Client: What surface does this nanobody cover on its target, the RimJ/RimL family protein N-acetyltransferase from Motilibacter peucedani?

Target: MGPVPAIPPTTLRTDRLLLRAFTSDDEDAVLAACEDAEIQRWTTVPSPYRRAHARAFVRELVPSWWAEGSAAVFAVERRGELAACVGLHRRRPDPAVAEIGFWCAPGHRGRGVVTEAVAEVAAWGFDQLGLARLEWYAEVGNLASRRVADKLGFAPEGVARGLIAHRGVRVDVWCAALLAGELVRPGPPSD

Starting nanobody: DVQLVESGGGLVQPGGSLRLSCAYSGSTDSIFALDWYRQAPGKERELVAGINRLAAFFADSTNYADSVKGRFTISRDSAKNTVYLQMNSLKPEDTAVYYCNAKLWRSGKTHNYWGQGTQVTVSS

The two are predicted to dock like this:
Amino acid sequence: MGPVPAIPPTTLRTDRLLLRAFTSDDEDAVLAACEDAEIQRWTTVPSPYRRAHARAFVRELVPSWWAEGSAAVFAVERRGELAACVGLHRRRPDPAVAEIGFWCAPGHRGRGVVTEAVAEVAAWGFDQLGLARLEWYAEVGNLASRRVADKLGFAPEGVARGLIAHRGVRVDVWCAALLAGELVRPGPPSD
Amino acid sequence: DVQLVESGGGLVQPGGSLRLSCAYSGSTDSIFALDWYRQAPGKERELVAGINRLAAFFADSTNYADSVKGRFTISRDSAKNTVYLQMNSLKPEDTAVYYCNAKLWRSGKTHNYWGQGTQVTVSS
């Protein structure tokens, strides 16, 4: 399968969320979110998280991934604030397979923001990027991430024992996938 | 199937530096983790440093054993299919055979692939 061409940054919308490209204006909000203890505990963001990481993320990494067509990463805005990050990373050699990753800023948790945003990004990926399969991985015990995957219809595929090292400790990883046509959209959010 | 070949080991004095390389080939797109382990005589093999490829806000995330933090750096050159371990401020207790490891998950199983190892000796 040949390479999938780059796509320009894309804007997606729900009734209450704007899913947009990151800009350099997001640096402070990314830094604040990725310093959060829950994000540090359950994701693979750098630890300790430093301003240089946030700067590289918004200025270099995310823009280059969009340009290469290797990942589409959205800033999720709610009420004018950065509420979450949702991204699709394509896996080679099959660009029709991607991995979903996300986090939710502390002030925006418990409101269905990530579930709503991931649903929108997943639908776009299936419809516009030609994805056949979207994969989800989380460290065993990350119940908040598991609830997102469950609500959207990800089908469990097993536990990858000792798959990665996280903070110096070998950890087990839940594995699930969503195929084109399987996405379950939860009812309208209350915000 | 992933093949791993380590290189760059050798004899070095305390306080010195070495850079290990691990060239990997085969089903490399399925790799979820690339790690360096070491095994000293009479000891169990231990994790030294690793790179994870799960979806996060960076393409790779790194981790280190406490005993090497601040002295060792893991990095990857995806264009060359090579992972590196830069080892600075070496100590006699860093003497070991260093192994490269790749972990893949497919068909409901974690698959492990190992290189043959490269010897690092820190001695005056």

Consultant: It covers a stretch of strands and their adjoining loops, with CDR2 reaching toward nearby helices. Every structure and binding outcome here is computed, not measured. Numbering is sequential along each chain, not by an antibody scheme. All substitutions are in the nanobody, and each mutant is compared with the template, the best design so far.

Client: What does p.Phe57Gly + p.Phe58Leu do in CDR2?

Consultant: Predicted affinity is about unchanged, so the starting design remains the template. Gly57 gives up the ring's packing against target Val45, Phe57, Cys85, Phe102 and Trp103. Leu58 moves in against target Phe57, Cys85 and Gly101, which may compensate.

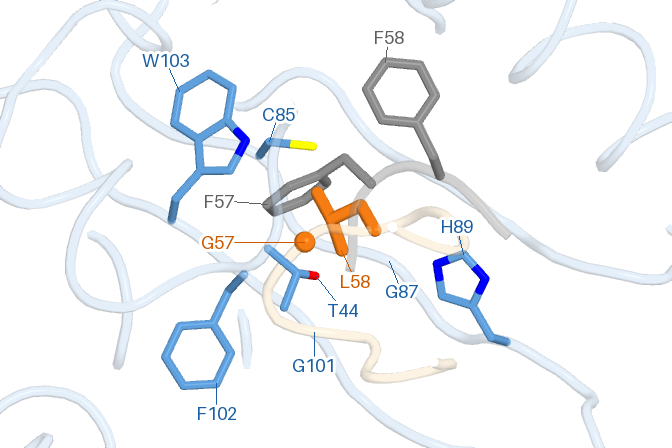
Around p.Phe57Gly + p.Phe58Leu, with the old binder overlaid on the new pose, old side chains are gray, new ones orange, and target residues including Cys85, Gly101 and Trp103 blue. Throughout, dashed lines are the polar contacts of just the one model drawn; a bond that most other predictions lack is treated as absent in the text.

Client: And p.Phe32Ile + p.Lys103Gln?

Consultant: The pair is predicted to weaken binding. In CDR1, Phe32 lies against target Arg91, Tyr137 and Leu163, whereas the smaller Ile32 reaches only Leu163. In CDR3, Gln103 trades lysine's packing for a hydrogen bond to the target's Gly162 backbone. Lost packing at either position could be responsible.

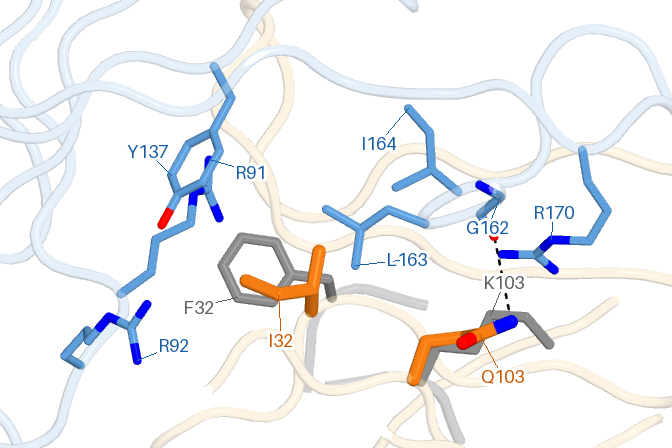
The p.Phe32Ile + p.Lys103Gln sites are shown with target Arg91, Tyr137, Gly162 and Leu163.

Client: How does p.Asn52Val + p.Thr110Met fare?

Consultant: The modelled interface deteriorates sharply. Asn52 in CDR2 and Thr110 in CDR3 hydrogen-bond to the target backbone at Ala165 and Arg161, respectively. Their nonpolar replacements still touch the target, but neither side chain can supply such a bond.

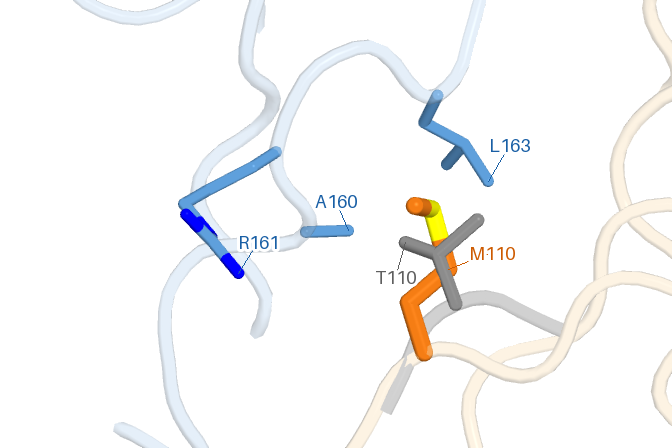
The p.Thr110Met site appears beside target Ala160, Arg161 and Leu163.

Client: What about p.Leu54Phe + p.Trp105Phe?

Consultant: Predicted affinity is lower. Phe54 in CDR2 keeps leucine's contacts with target Tyr137 and Ile164 and adds Leu163 and Val173. Phe105 in CDR3 leaves target Leu163 and picks up Glu157 and Val159. Tryptophan's broader ring may fit better, but the contacts offer no clear explanation.

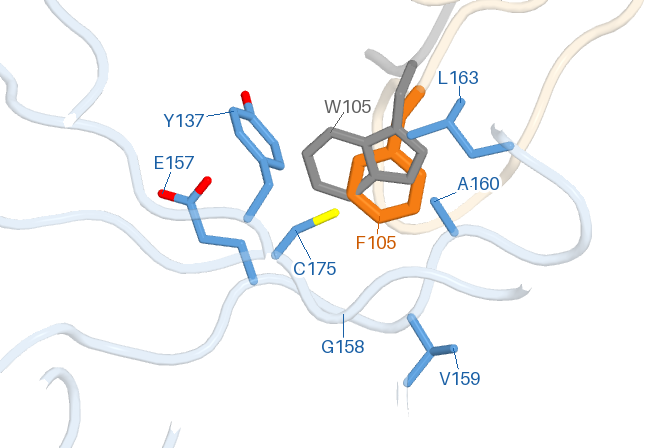
Target residues Glu157 to Ala160, Leu163 and Cys175 surround p.Trp105Phe.

Client: What happens with p.Asp35Lys + p.Asn52Val?

Consultant: This is computed to be strongly unfavorable, and the mutant has no reliable placement on the target. Asp35 in CDR1 forms a salt bridge with target Arg170, which lysine would presumably repel. However, Val52 again removes a hydrogen-bonding side chain, so charge reversal may not be the whole cause.

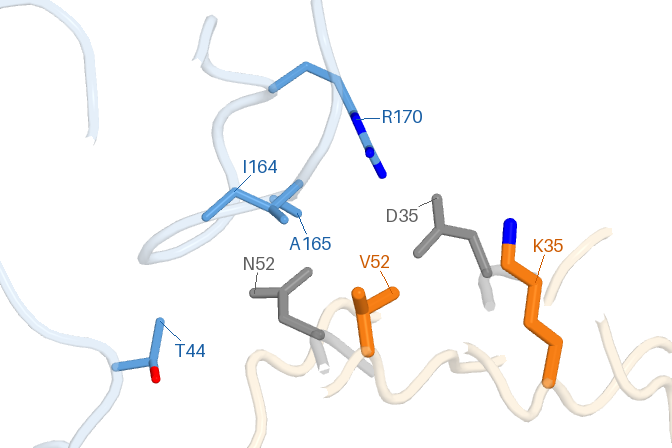
The p.Asp35Lys + p.Asn52Val positions are drawn with target Ile164, Ala165 and Arg170.

Client: And p.Phe32Lys + p.Arg53Leu?

Consultant: Predicted affinity is higher, and this becomes the template. Lys32 retains contact with target Leu163 and forms a salt bridge with Glu135, despite the nearby positive Arg91. In CDR2, Arg53 only grazes the target and Leu53 has no lasting contact. The new bridge is a plausible cause, though removing a positive charge near target Arg91 could also contribute.

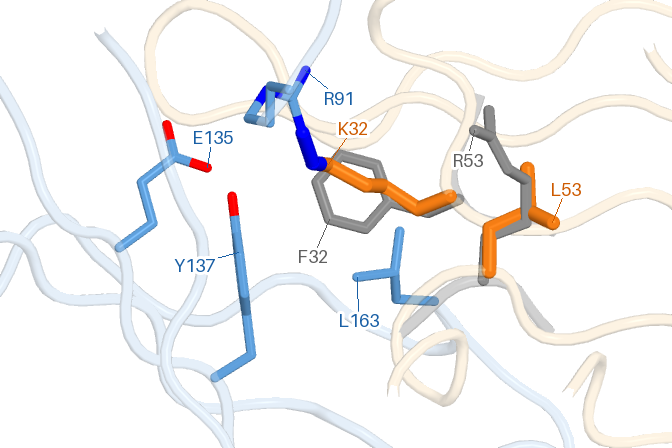
Target Arg91, Glu135, Tyr137 and Leu163 accompany p.Phe32Lys + p.Arg53Leu.

Client: What follows from p.Asn52His + p.Phe57Tyr?

Consultant: They are expected to hurt. His52 stays against target Ile164 but loses the bond to Ala165. The template's Phe57 now rests on target Gly87, His89 and Gly101, whereas Tyr57 leaves that patch and merely brushes Thr44. The added hydroxyl may be hard to accommodate there.

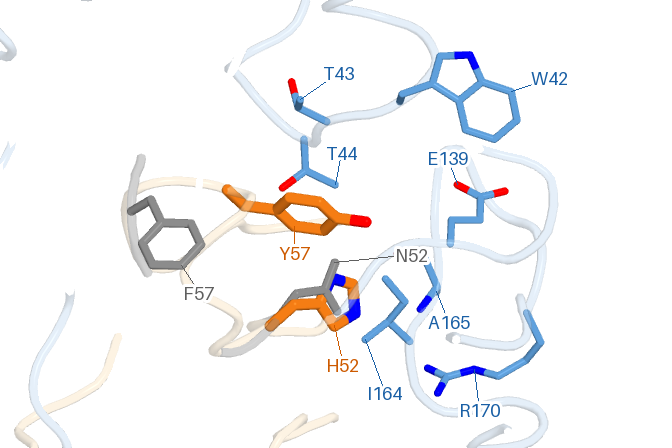
With the old binder overlaid on the new pose, p.Asn52His + p.Phe57Tyr is shown near target Thr44, Ile164 and Ala165.

Client: How about p.Ile31Leu + p.Phe57Pro?

Consultant: The modelled interface improves, and both are carried forward. Residue 31 in CDR1 has no consistent target contact before or after. Pro57 nestles against target Cys85, Gly101, Phe102 and Trp103, with a backbone hydrogen bond to His89, while the nanobody's Phe58 gains target Cys34 and Thr43. Proline's rigid ring may settle the loop, apparently outweighing the lost hydrogen bonds from nanobody Asn52 and Thr110.

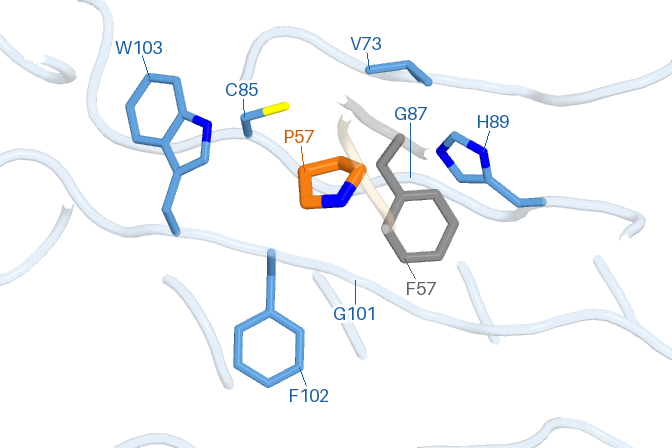
The p.Phe57Pro site is shown among target Cys85, His89, Gly101, Phe102 and Trp103.

Client: What does p.Ala56Val + p.Lys103His give?

Consultant: Predicted binding hardly changes, and the template stays. Val56 in CDR2 exchanges alanine's packing on target His89 and Glu99 for a backbone hydrogen bond to Thr44. His103 keeps target Leu163 and replaces a like-charge encounter with Arg170 by a hydrogen bond. Gains and losses may cancel.

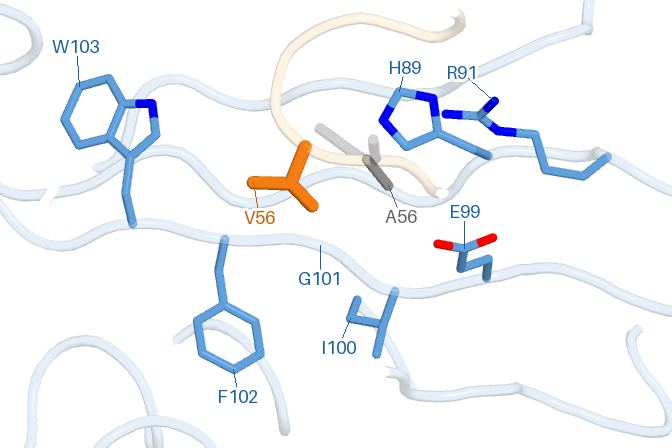
Target His89, Arg91 and Glu99 are drawn around p.Ala56Val.

Client: And p.Asn52Lys + p.Leu53Trp?

Consultant: Predicted affinity is far lower, with no dependable pose from which to read new contacts. In the template, Asn52 sits against target Ile164, and Leu53's backbone hydrogen-bonds to target Arg91. Both replacements are larger, so crowding is possible but unconfirmed.

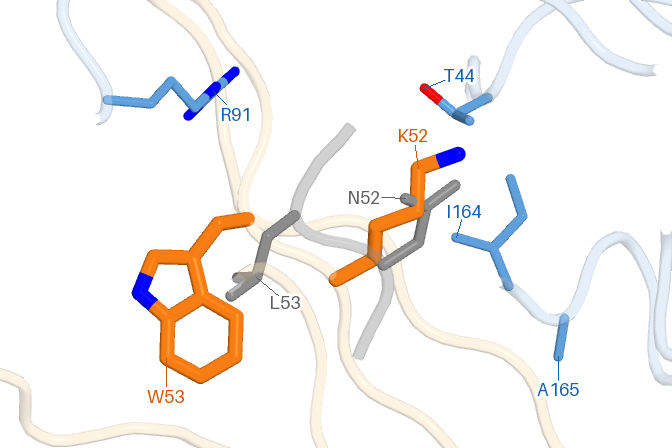
The p.Asn52Lys + p.Leu53Trp mutant is laid onto the earlier pose, beside target Arg91, Ile164 and Ala165.

Client: What comes of p.Asp29Ile + p.Leu54Glu?

Consultant: The combination is computed to be unfavorable. Ile29 in CDR1 touches target Pro93, as aspartate does. Glu54 abandons leucine's packing on target Tyr137 and only skims Trp65, His89, Arg91 and Glu99. A carboxylate probably suits that aromatic site poorly. Framework Tyr37 also loses its hydrogen bond to target Arg170.

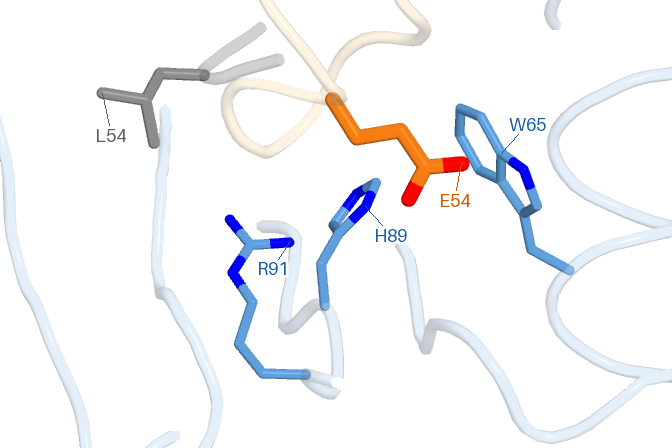
The old binder is overlaid on the new pose at p.Leu54Glu, with target Trp65, His89 and Arg91.

Client: How does p.Asp29Thr + p.Asp35Asn compare?

Consultant: It is predicted to weaken binding. Thr29 loosens the contact with target Pro93, and neutral Asn35 loses the salt bridge to target Arg170. Framework Asn63 also loses its bonds to the target backbone at Ala165 and Arg167. Since asparagine resembles aspartate in shape, the missing charge is a reasonable suspect.

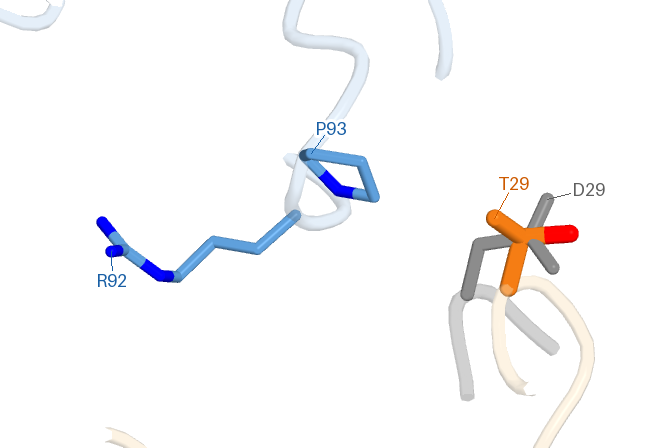
The p.Asp29Thr site is drawn next to target Arg92 and Pro93.

Client: What about p.Asn52Ser + p.Phe58Ser?

Consultant: The pair is computed to be roughly neutral and is not retained. Ser52 preserves the contact with target Ile164. Ser58 gives up phenylalanine's packing on target Cys34, Thr43, Val45, Phe57 and Trp103. The contacts do not explain why that costs so little.

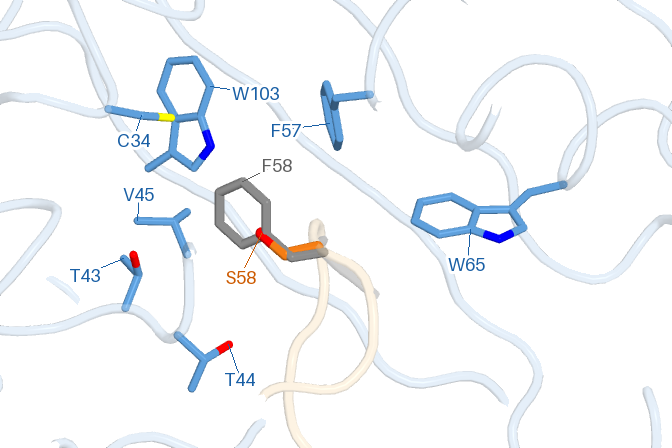
Target Cys34, Thr43, Val45, Phe57 and Trp103 frame p.Phe58Ser.

Client: And p.Asp35Glu + p.Gly108Arg?

Consultant: These are expected to help, and they enter the template. Glu35 maintains the salt bridge to target Arg170 with a longer side chain. In CDR3, Arg108 packs against target Glu157, which glycine scarcely reaches; the charges are complementary, though no salt bridge appears. The nanobody's Thr110 also regains its bond to target Arg161. Either substitution could account for the gain.

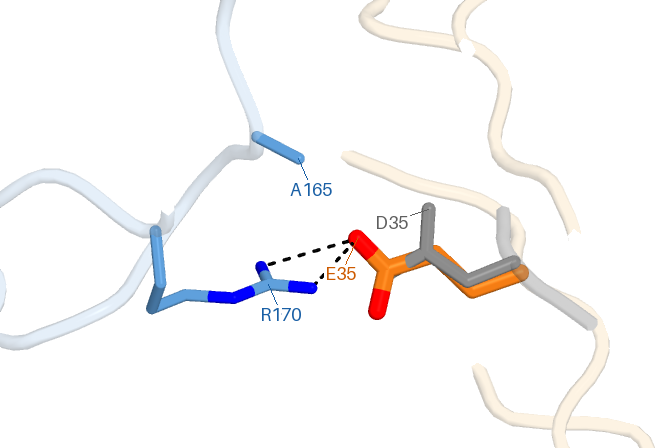
The p.Asp35Glu site is shown with target Ala165 and Arg170.

Client: What does p.Leu54His + p.Thr110Val do?

Consultant: The modelled interface holds about level, leaving the template in place. His54 keeps target Tyr137 and adds Leu163. Val110 exchanges threonine's hydrogen bond for packing on target Ala160 and Leu163. That bond therefore seems dispensable, at least with a similarly sized replacement.

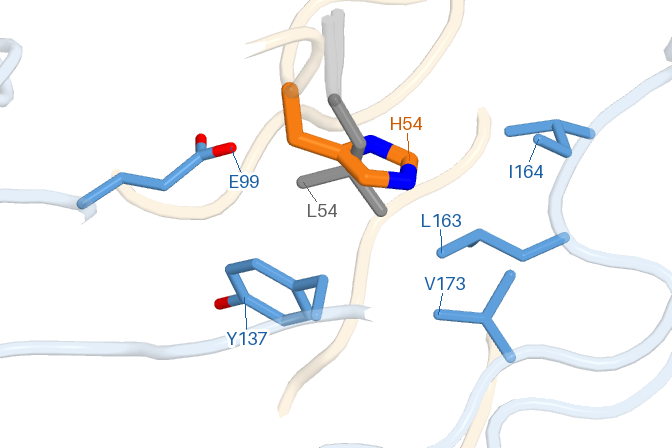
Target Tyr137, Leu163 and Ile164 appear around p.Leu54His.

Client: How about p.Leu54Met + p.Lys103Phe?

Consultant: Predicted affinity is much lower. Met54 extends beyond target Tyr137 to Leu163, Ile164 and Val173. Phe103 lies against target Leu163 and Arg170, without lysine's charge repulsion. These contacts do not account for the drop, and they show that touching more of the target need not mean a better fit.

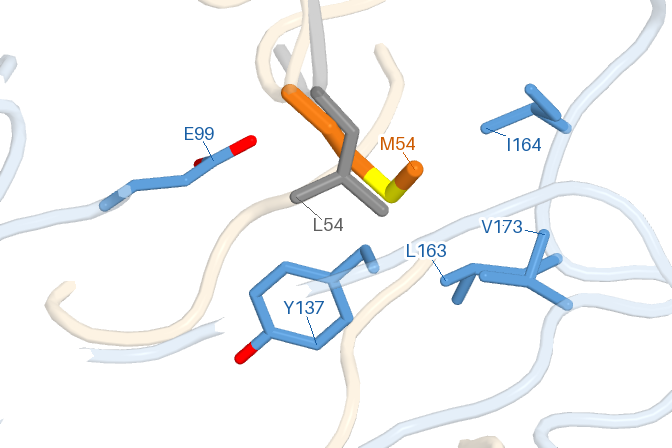
The p.Leu54Met site is drawn with target Tyr137, Leu163, Ile164 and Val173.

Client: And p.Lys32Ile + p.Leu54Lys?

Consultant: The modelled interface deteriorates. Ile32 still packs on target Tyr137 and Leu163 but loses lysine's hydrogen bond to Tyr137 and salt bridge to Glu135. Lys54 takes over that bridge while keeping contact with target Tyr137. The positive charge seems better delivered from position 32.

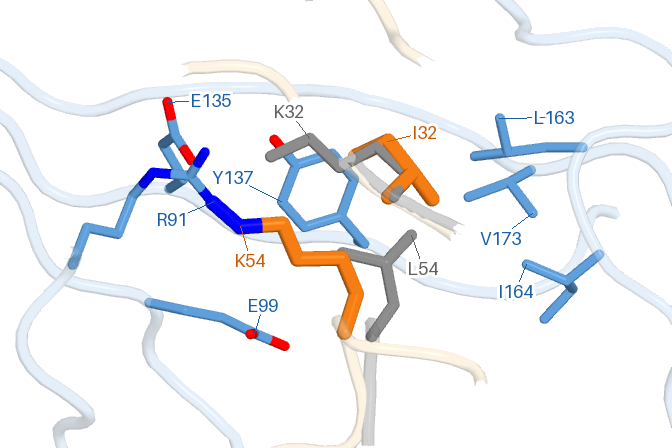
Target Glu99, Glu135, Tyr137 and Leu163 are shown with p.Lys32Ile + p.Leu54Lys.

Client: Which design comes out best overall?

Consultant: The one carrying p.Ile31Leu + p.Phe32Lys + p.Asp35Glu + p.Arg53Leu + p.Phe57Pro + p.Gly108Arg. Its predicted affinity is far higher than the starting nanobody's, and its interface is modelled with confidence.

Its sequence is: DVQLVESGGGLVQPGGSLRLSCAYSGSTDSLKALEWYRQAPGKERELVAGINLLAAPFADSTNYADSVKGRFTISRDSAKNTVYLQMNSLKPEDTAVYYCNAKLWRSRKTHNYWGQGTQVTVSS

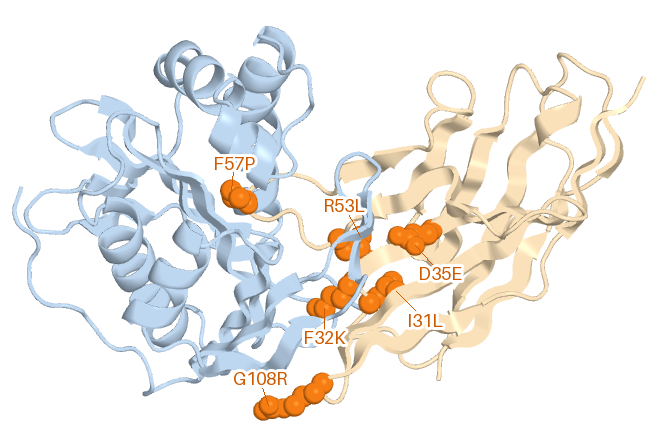
The whole final complex shows the target in pale blue, the binder in pale orange, and side chains differing from the start as orange spheres.

Client: So what does this target want from a binder?

Consultant: Substitutions come in pairs, so individual preferences are inferences. In CDR1, the predictions favor lysine at 32, meeting target Glu135 and Tyr137, and an acid at 35 facing target Arg170, which framework Tyr37 also hydrogen-bonds.

In CDR2, they favor a small polar residue at 52 beside target Ile164, leucine or histidine at 54 on target Tyr137, and proline at 57 against target Cys85, Gly101, Phe102 and Trp103. Position 58 is more tolerant than its extensive packing suggests.

In CDR3, they favor lysine or histidine at 103 by target Leu163, tryptophan at 105 over target Gly158 to Ala160, arginine at 108 beside target Glu157, and compact threonine or valine at 110.

The predictions argue against removing the negative charge at 35, placing isoleucine at 32, putting valine or larger residues at 52, and introducing a charge at 54. Extra hydrophobic bulk at 54, 103 or 110 also warrants caution, even when it adds contacts.